One glutamine, in a loop beside a cluster of acidic strand residues, drew four separate binder residues to itself in the design that opened this series. The target was a DUF1499 domain-containing protein from an unclassified Acidobacteriota, and the binder was a nanobody, a single antibody domain that grips with three loops, CDR1 to CDR3. Every structure and every outcome below was computed by a structure prediction model, and none has been tested at the bench.

Target sequence: MNSKATRLALLLLALGAIWAATAWPRINDVQTGRTPEYPDLRVHEYAASPEKVAQAIKDVLGRLPGWTLVGAGQGSAGHAIQALHETGFFVLKEEITIQIRREGGRTRVSVRSRSQTGPWDLGQNARNIRELLAALDAQVSS

Starting binder sequence: DVQLVESGGGLVQPGGSLRLSCAASESIVSKSYMAWYRQGPGEQRELVAVITLSGSTFYADSVKGRFTISRDNAKNMVYLLMSNLRPEDTAVYYCNRIRKGPWGQGTQVTVSS

Predicted starting complex, target first:
């Protein structure tokens, strides 16, 4: 038995675990404009009406793999859309809340993605928000 | 292979109530988004209610305020309490994990005066 190969394999596993432990913040609830670990995730604004932006979000959710629209409503504070996300593995599952409101002549979209499956999301909530907002930006002119 | 067995359907008058049950063959209810779907004659299957891992619930607009989804993780069961039933609620009702097959046989609900 080659003990040097075994020690190298264990070292490589330990180094991989250290890299994984430092690759993402150890959090599981991410919101645009409110999560200091992800300062790039800001509220997005659009010239289009809240109704048009809400419809664009529903359209985007209908075509993004792994996403499911589960609710939409309108109230005095604006529109709210609820969605679920899961990867190809059932281990990572997230609940997404999207708030759309008219502020100062513009439509503001804020997104929260929160894990259902564990205390550490391995970066998935941030990836969800980036994917959704990138697709929305592409569909709706500012 | 996951098997899903729906039960509790039947014939009721408008305004009546029914409680549907769903038994899963494996311990999946605590680990999955669970949902009720329905399919009327000649229609596509539609999502009716969802319960998440955290216990959040979501409902189709047509059933909000009248239907309640719940689950019992220890018994691996999902339920749908249907109140104030209307003729348009007539359908075969199915439970499943969200975005997954296979489907069970379903349970028929008929609302007729």
């Amino acid at each position: 038995m080659n003990s040097k190969a075994t020690r190298l394999a264990l070292l490589l596993l330990a180094l991989g675990a250290i890299w994984a432990a430092t690759a993402w913040p150890r959090i599981n609830d991410v919101q645009t404009g409110r999560t200091p670990e992800y300062p790039d995730l800001r509220v997005h604004e659009y010239a289009a009406s809240p109704e048009k932006v809400a419809q664009a979000i529903k359209d985007v959710l209908g075509r993004l793999p792994g996403w499911t629209l589960v609710g939409a409503g309108q109230g005095s504070a604006g529109h709210a859309i609820q969605a679920l996300h899961e990867t190809g593995f059932f281990v990572l599952k997230e609940e997404i809340t999207i708030q759309i409101r008219r502020e100062g002549g513009r439509t503001r979209v804020s997104v929260r993605s929160r894990s259902q499956t564990g205390p550490w999301d391995l970066g998935q909530n941030a990836r969800n928000i980036r994917e959704l907002l990138a697709a929305l930006d592409a569909q709706v002119s500012s | 292979d996951v098997q899903l067995v729906e039960s509790g359907g039947g014939l009721v008058q408008p305004g009546g109530s029914l409680r549907l049950s769903c038994a899963a063959s494996e311990s999946i209810v605590s680990k999955s988004y669970m949902a009720w779907y329905r399919q009327g004659p000649g229609e596509q299957r539609e999502l009716v209610a969802v319960i998440t891992l955290s216990g959040s619930t979501f409902y189709a607009d047509s059933v909000k305020g009248r239907f309640t989804i719940s689950r019992d993780n220890a018994k691996n069961m999902v339920y749908l309490l249907m109140s104030n039933l209307r003729p348009e609620d007539t359908a075969v009702y199915y439970c499943n994990r969200i975005r997954k097959g296979p489907w069970g046989q379903g349970t028929q609900v008929t609302v007729s005066s």

Residues are counted straight along each chain, not by an antibody scheme. The glutamine is the target's Q116. In the starting design the binder's Y33 (CDR1) and T52, L53 and S54 (CDR2) all met it. Around it lay the target's greasy L84 and V70, its acidic E86, E94 and E95, and its basic K93 and R114. Binder S56 bonded to E95, F58 packed against V70 and Q82, I98 (CDR3) rested on T68, and R99 paired with E86. Each step below was made on the running best, meaning the best design up to that point.

## Step 1: S32N, S54R, R99K

It was S32N, S54R and R99K together whose consequences came first: predicted binding improved by a large margin, and the trio became the running best. S54 had hydrogen-bonded to Q116. R54 kept its backbone bond there and laid a longer side chain against the same residue, despite sitting near the like-charged R114. K99 lost R99's salt bridge with E86, while N32, like S32, only grazed K93. The longer reach of R54 may have helped, but the three were never separated.

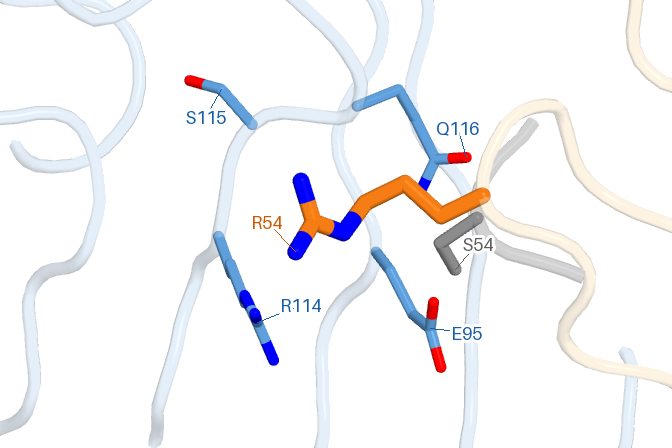
Close-up of S54R near E95, R114, S115 and Q116 of the target, with the old side chain in gray, the new one in orange and the target in blue. Only one of the repeated predictions is pictured each time, with dashes for its possible hydrogen bonds; the discussion ignores those that don't recur across predictions.

## Step 2: V50L, L53D, I98T

In the variant with V50L, L53D and I98T, the modelled bond with the target was far weaker than in the running best, which stayed in place. L53 had packed on K93 and I98 on T68, while V50 lightly touched V70 and L84. The model could not place the variant with confidence, so its new contacts are unknown. Two greasy contact residues had become polar or charged, a plausible reason for the loss.

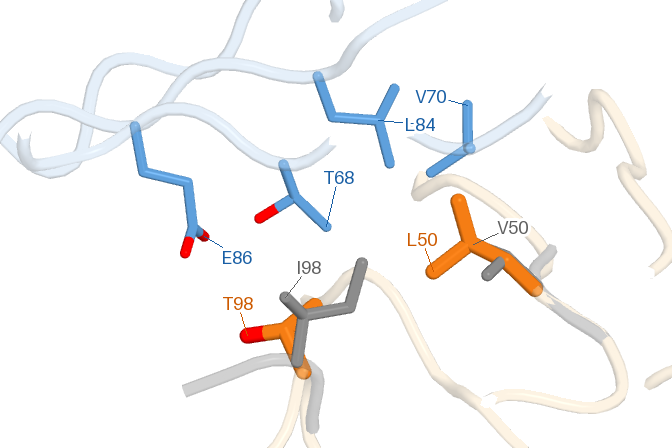
Close-up of I98T and V50L, laid onto the earlier design's pose, with T68, V70, L84 and E86 of the target.

## Step 3: N32Y, R54Q, I98Y

Predicted binding by the N32Y, R54Q, I98Y variant trailed that of the running best by a wide margin, and the substitutions were dropped. R54 had packed on Q116, I98 had packed on T68, and N32 had made only slight contact with K93. No reliable placement emerged for the replacements. Tyrosine is much bulkier than isoleucine, so Y98 may have crowded the site, though the other two changes could equally have contributed.

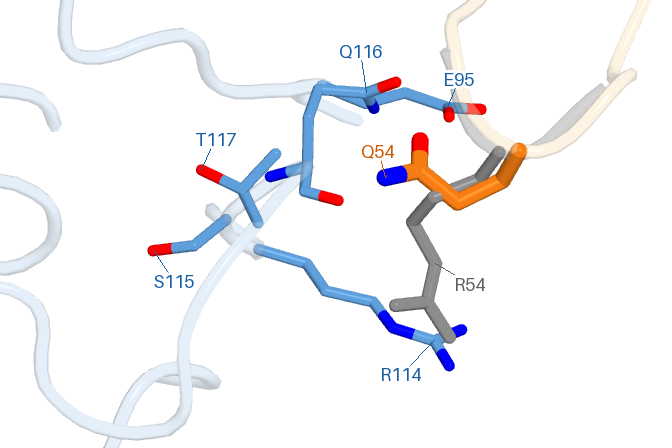
Close-up of R54Q, laid onto the earlier design's pose, with E95, R114, S115, Q116 and T117 of the target.

## Step 4: T52V, S56N

It was T52V and S56N whose consequences were examined next: predicted binding worsened, and the running best was kept. T52 had packed on L84 and hydrogen-bonded to Q116. V52 packed on both but lost the bond, since valine's side chain has no polar group. N56 preserved S56's hydrogen bond to E95. The missing bond at position 52 is the likelier cause, though K31's backbone bond to K93 vanished too.

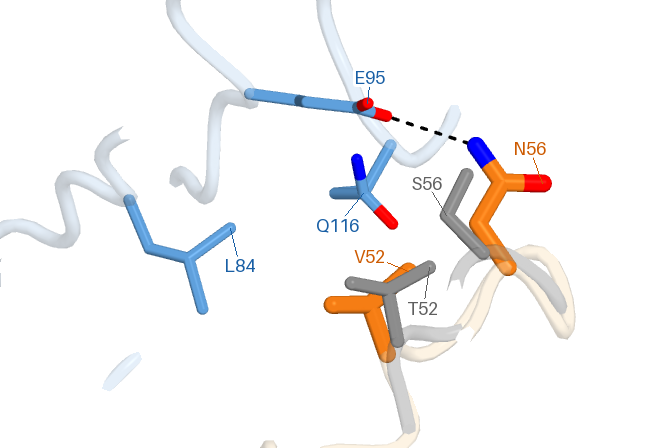
Close-up of T52V and S56N with L84, E95 and Q116 of the target.

## Step 5: S56D, Y59A

In the S56D, Y59A variant, the bond with the target was predicted to be far weaker than in the running best, which was retained. S56 had hydrogen-bonded to E95. D56 set a negative charge near that negative residue, and repulsion probably outweighed its new salt bridge with R114. A59, like Y59, merely brushed V70. K31's backbone bond to K93 was also lost.

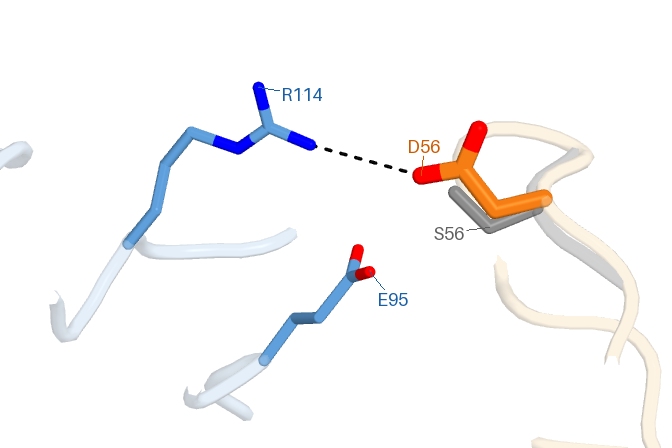
Close-up of S56D with E95 and R114 of the target.

## Step 6: K31L, N32L

Predicted binding by the K31L, N32L variant fell far short of the running best, so neither CDR1 substitution was carried forward. K31 had held K93 through its backbone, and N32 had lightly touched the same residue. The variant had no trustworthy pose, so the fate of those contacts is unclear. Two greasy side chains beside a charged lysine may have been poorly matched to their surroundings.

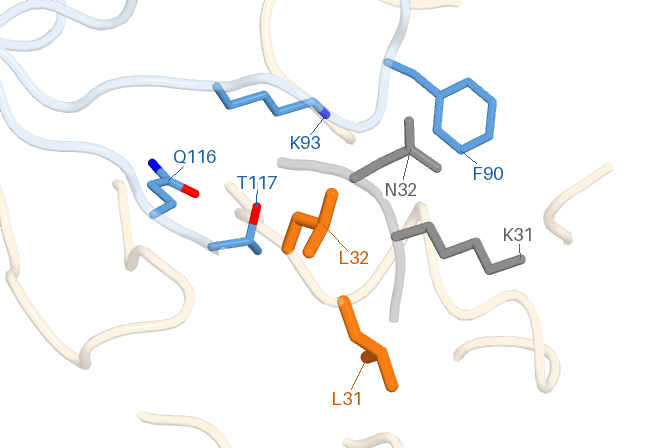
Close-up of N32L and K31L with F90, K93, Q116 and T117 of the target.

## Step 7: Y33R, R54Q, Y59T

It was Y33R, R54Q and Y59T whose effects were computed here: binding worsened greatly, and the running best stood. Y33 had been a hub, packing on L84, E86, K93 and Q116 and hydrogen-bonding to the backbone of H85 and E94. R54 had packed on Q116, and Y59 had just reached V70. The replacements could not be placed confidently. R33 exchanged an aromatic ring for a positive charge near K93, a likely source of trouble.

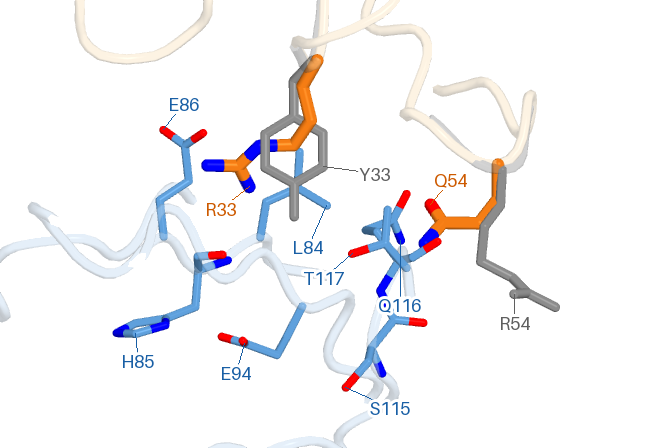
Close-up of Y33R and R54Q, laid onto the earlier design's pose, with L84, H85, E86, E94, S115, Q116 and T117 of the target.

## Step 8: Y33M, L53Y

In the Y33M, L53Y variant, the predicted bond with the target was much weaker than in the running best, which remained unchanged. Y33 supplied the hub just described, while L53 packed on K93 and made a backbone bond to Q116. Again the new arrangement was uncertain. Methionine is greasy but not aromatic, so losing the ring may have mattered; L53Y, changed alongside it, prevents a firm verdict.

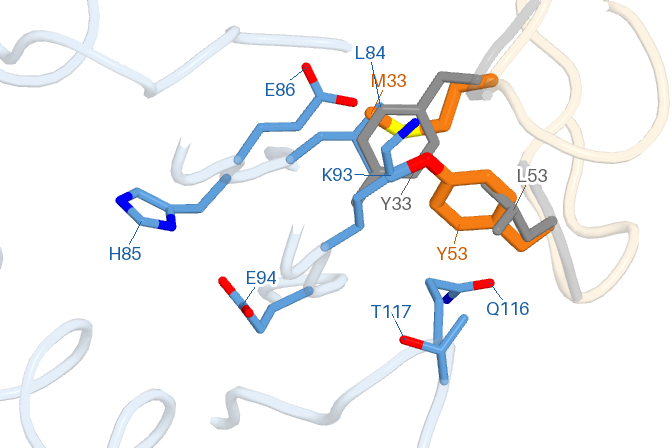
Close-up of Y33M and L53Y with L84, H85, E86, K93, E94, Q116 and T117 of the target.

## Step 9: Y33W, R54S, F58H

Predicted binding by the Y33W, R54S, F58H variant trailed that of the running best, and the set was discarded. W33 still packed broadly and gained a hydrogen bond to Q116, but lost Y33's bonds to the backbone of H85 and E94. S54 bonded to Q116 without R54's packing. H58 still lay on V70 and Q82, with a hydrogen bond replacing F58's packing on E95. L47, V50 and K64 gained contacts as K31 lost its own, so the contacts offer no clear explanation.

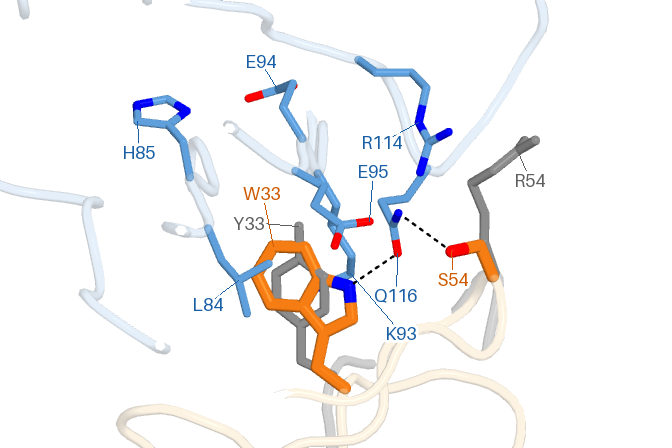
Close-up of Y33W and R54S with L84, H85, K93, E94, E95, R114 and Q116 of the target.

## Step 10: F58H, K99R

It was F58H and K99R whose consequences were weighed next: predicted binding held about level, and the running best was not replaced. H58 kept F58's packing on V70 and Q82 and exchanged packing on E95 for a hydrogen bond. R99 skimmed W67 and T68, where K99 had no steady contact. Histidine is both aromatic and polar, which may be why it could stand in for phenylalanine.

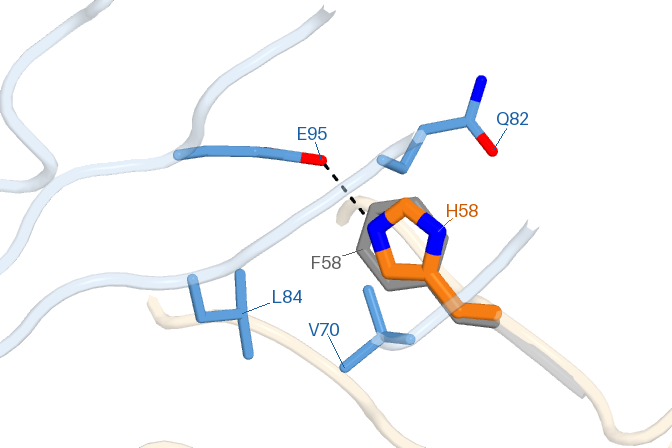
Close-up of F58H with V70, Q82, L84 and E95 of the target.

## Step 11: L53K, Y59E

In the L53K, Y59E variant, the bond with the target was predicted to be far weaker than in the running best, and both changes were left behind. L53 had packed on K93 and bonded to Q116 through its backbone; Y59 had barely met V70. The variant's pose was unreliable. K53 brought a positive charge towards K93, so repulsion is a reasonable suspect, but E59 may share the blame.

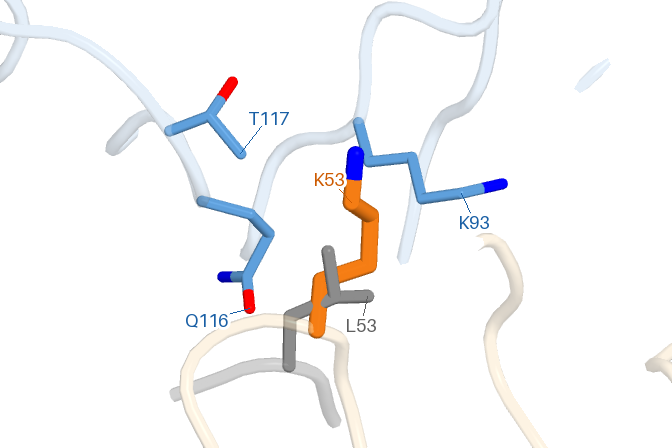
Close-up of L53K with K93, Q116 and T117 of the target.

## Step 12: K31G, Y33F, S56R

Predicted binding by the K31G, Y33F, S56R variant surpassed that of the running best, and all three were carried forward. G31 kept the backbone bond to K93. F33 kept Y33's packing but gave up its bonds to the backbone of H85 and E94. R56 replaced S56's hydrogen bond to E95 with a salt bridge, and that pairing of opposite charges probably helped. R54 also gained bonds to the backbone of S115 and Q116, while T52 lost its packing on L84.

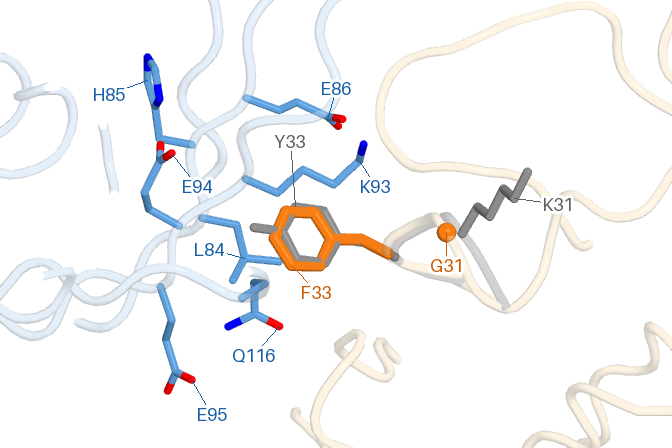
Close-up of Y33F and K31G with L84, H85, E86, K93, E94, E95 and Q116 of the target.

## Step 13: N32D, R54Q, I98S

It was N32D, R54Q and I98S whose consequences followed: predicted binding worsened greatly, and the running best was unchanged. R54 had been packing on Q116 and bonding to the backbone of S115 and Q116, I98 had packed on T68, and N32 had only grazed K93. The new side chains had no dependable placement. S98 is smaller and more polar than isoleucine, so lost greasy packing may be part of the cause.

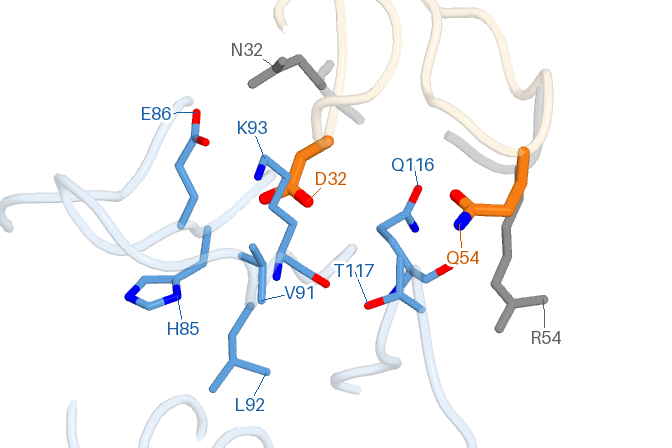
Close-up of R54Q and N32D, laid onto the earlier design's pose, with H85, E86, V91, L92, K93, Q116 and T117 of the target.

## Step 14: F33Y, R54S, I98L

In the F33Y, R54S, I98L variant, the modelled bond with the target was far weaker than in the running best, which was kept. Y33 retained F33's packing and added a bond to the backbone of E94. L98 still packed on T68 and reached L84. S54, however, kept only the backbone bond to Q116. Losing the long arginine side chain is the most visible deficit, though not a proven cause.

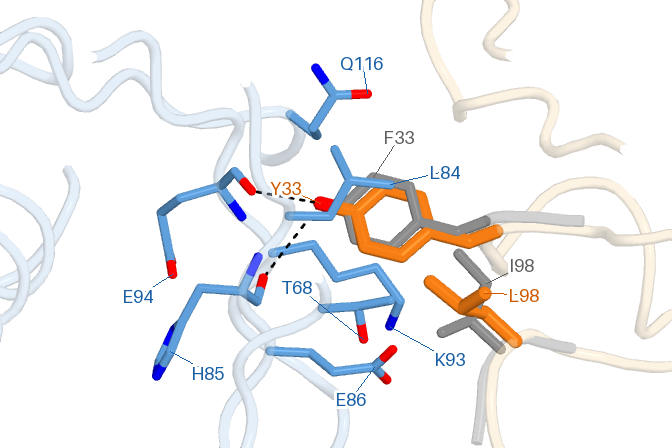
Close-up of F33Y and I98L with T68, L84, H85, E86, K93, E94 and Q116 of the target.

## Step 15: G55D, G101T

Predicted binding by the G55D, G101T variant surpassed that of the running best, and both substitutions were adopted. Neither position, in CDR2 or CDR3, touched the target steadily before or after. The one gain was nearby: the binder's K100 formed a salt bridge with E86. That attraction may have contributed, but the contacts do not show how either substitution produced it.

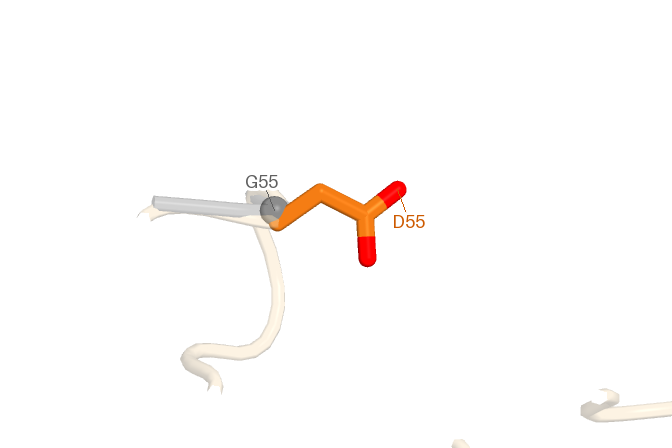
Close-up of G55D, with no target residue close enough to be drawn.

## Step 16: V29I, R54T, R56S

It was V29I, R54T and R56S whose consequences were computed here: binding worsened greatly, and the substitutions were rejected. R54 had packed on Q116, but T54 scarcely touched it or E95. S56 held E95 by a hydrogen bond in place of R56's salt bridge. Position 29 had no steady contact either way, and the whole pose shifted. Losing two positive charges near the acidic patch probably hurt.

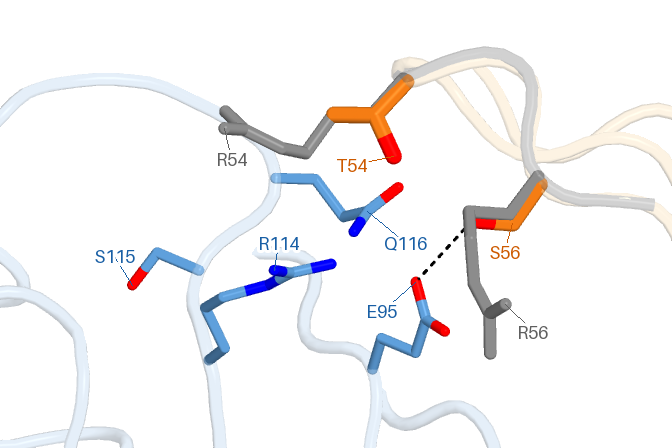
Close-up of R54T and R56S with E95, R114, S115 and Q116 of the target.

## The best design and what the target wants

The overall best was the design from step 15, predicted to bind far better than the start and modelled with a confident interface.

Final binder sequence: DVQLVESGGGLVQPGGSLRLSCAASESIVSGNFMAWYRQGPGEQRELVAVITLRDRTFYADSVKGRFTISRDNAKNMVYLLMSNLRPEDTAVYYCNRIKKTPWGQGTQVTVSS

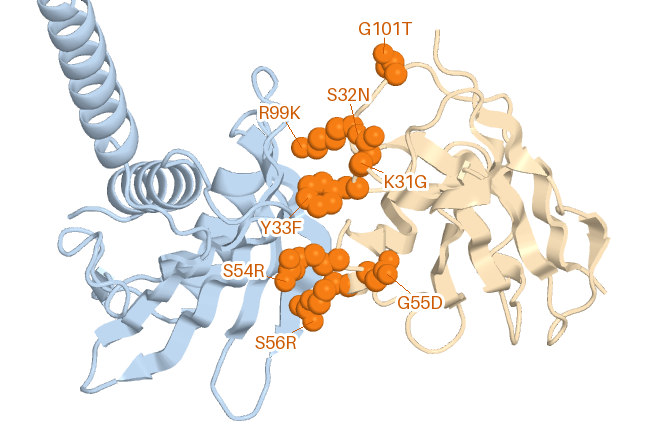
The whole final complex, with the target in pale blue, the binder in pale orange and the side chains that differ from the start as orange spheres.

The predictions favored an aromatic residue at binder position 33, packed among L84, K93 and Q116. Phenylalanine served in the best design; arginine and methionine appeared only in losing sets. Position 58 also suited an aromatic side chain, with histidine about equal to phenylalanine when paired with K99R.

Near E95, the predictions favored arginine at 56 and counted against aspartate. Arginine at 54 is worth keeping, despite its neighbor R114: every set that replaced it with glutamine, serine or threonine lost, though always with other changes aboard. Lysine at 100 offered a partner for E86.

Leucine at 53 and isoleucine at 98 are best left alone. Aspartate, tyrosine and lysine failed at 53, as did threonine, tyrosine, serine and leucine at 98, again always in company. Threonine at 52 supplied a hydrogen bond to Q116 that valine could not. In CDR1, glycine served at 31 and asparagine at 32, while the paired leucines failed.

In short, the predictions favored greasy and aromatic packing at the center, positive charge facing the glutamates, and a polar partner for Q116. They counted against negative charge beside E95 and, less certainly, against extra positive charge beside K93.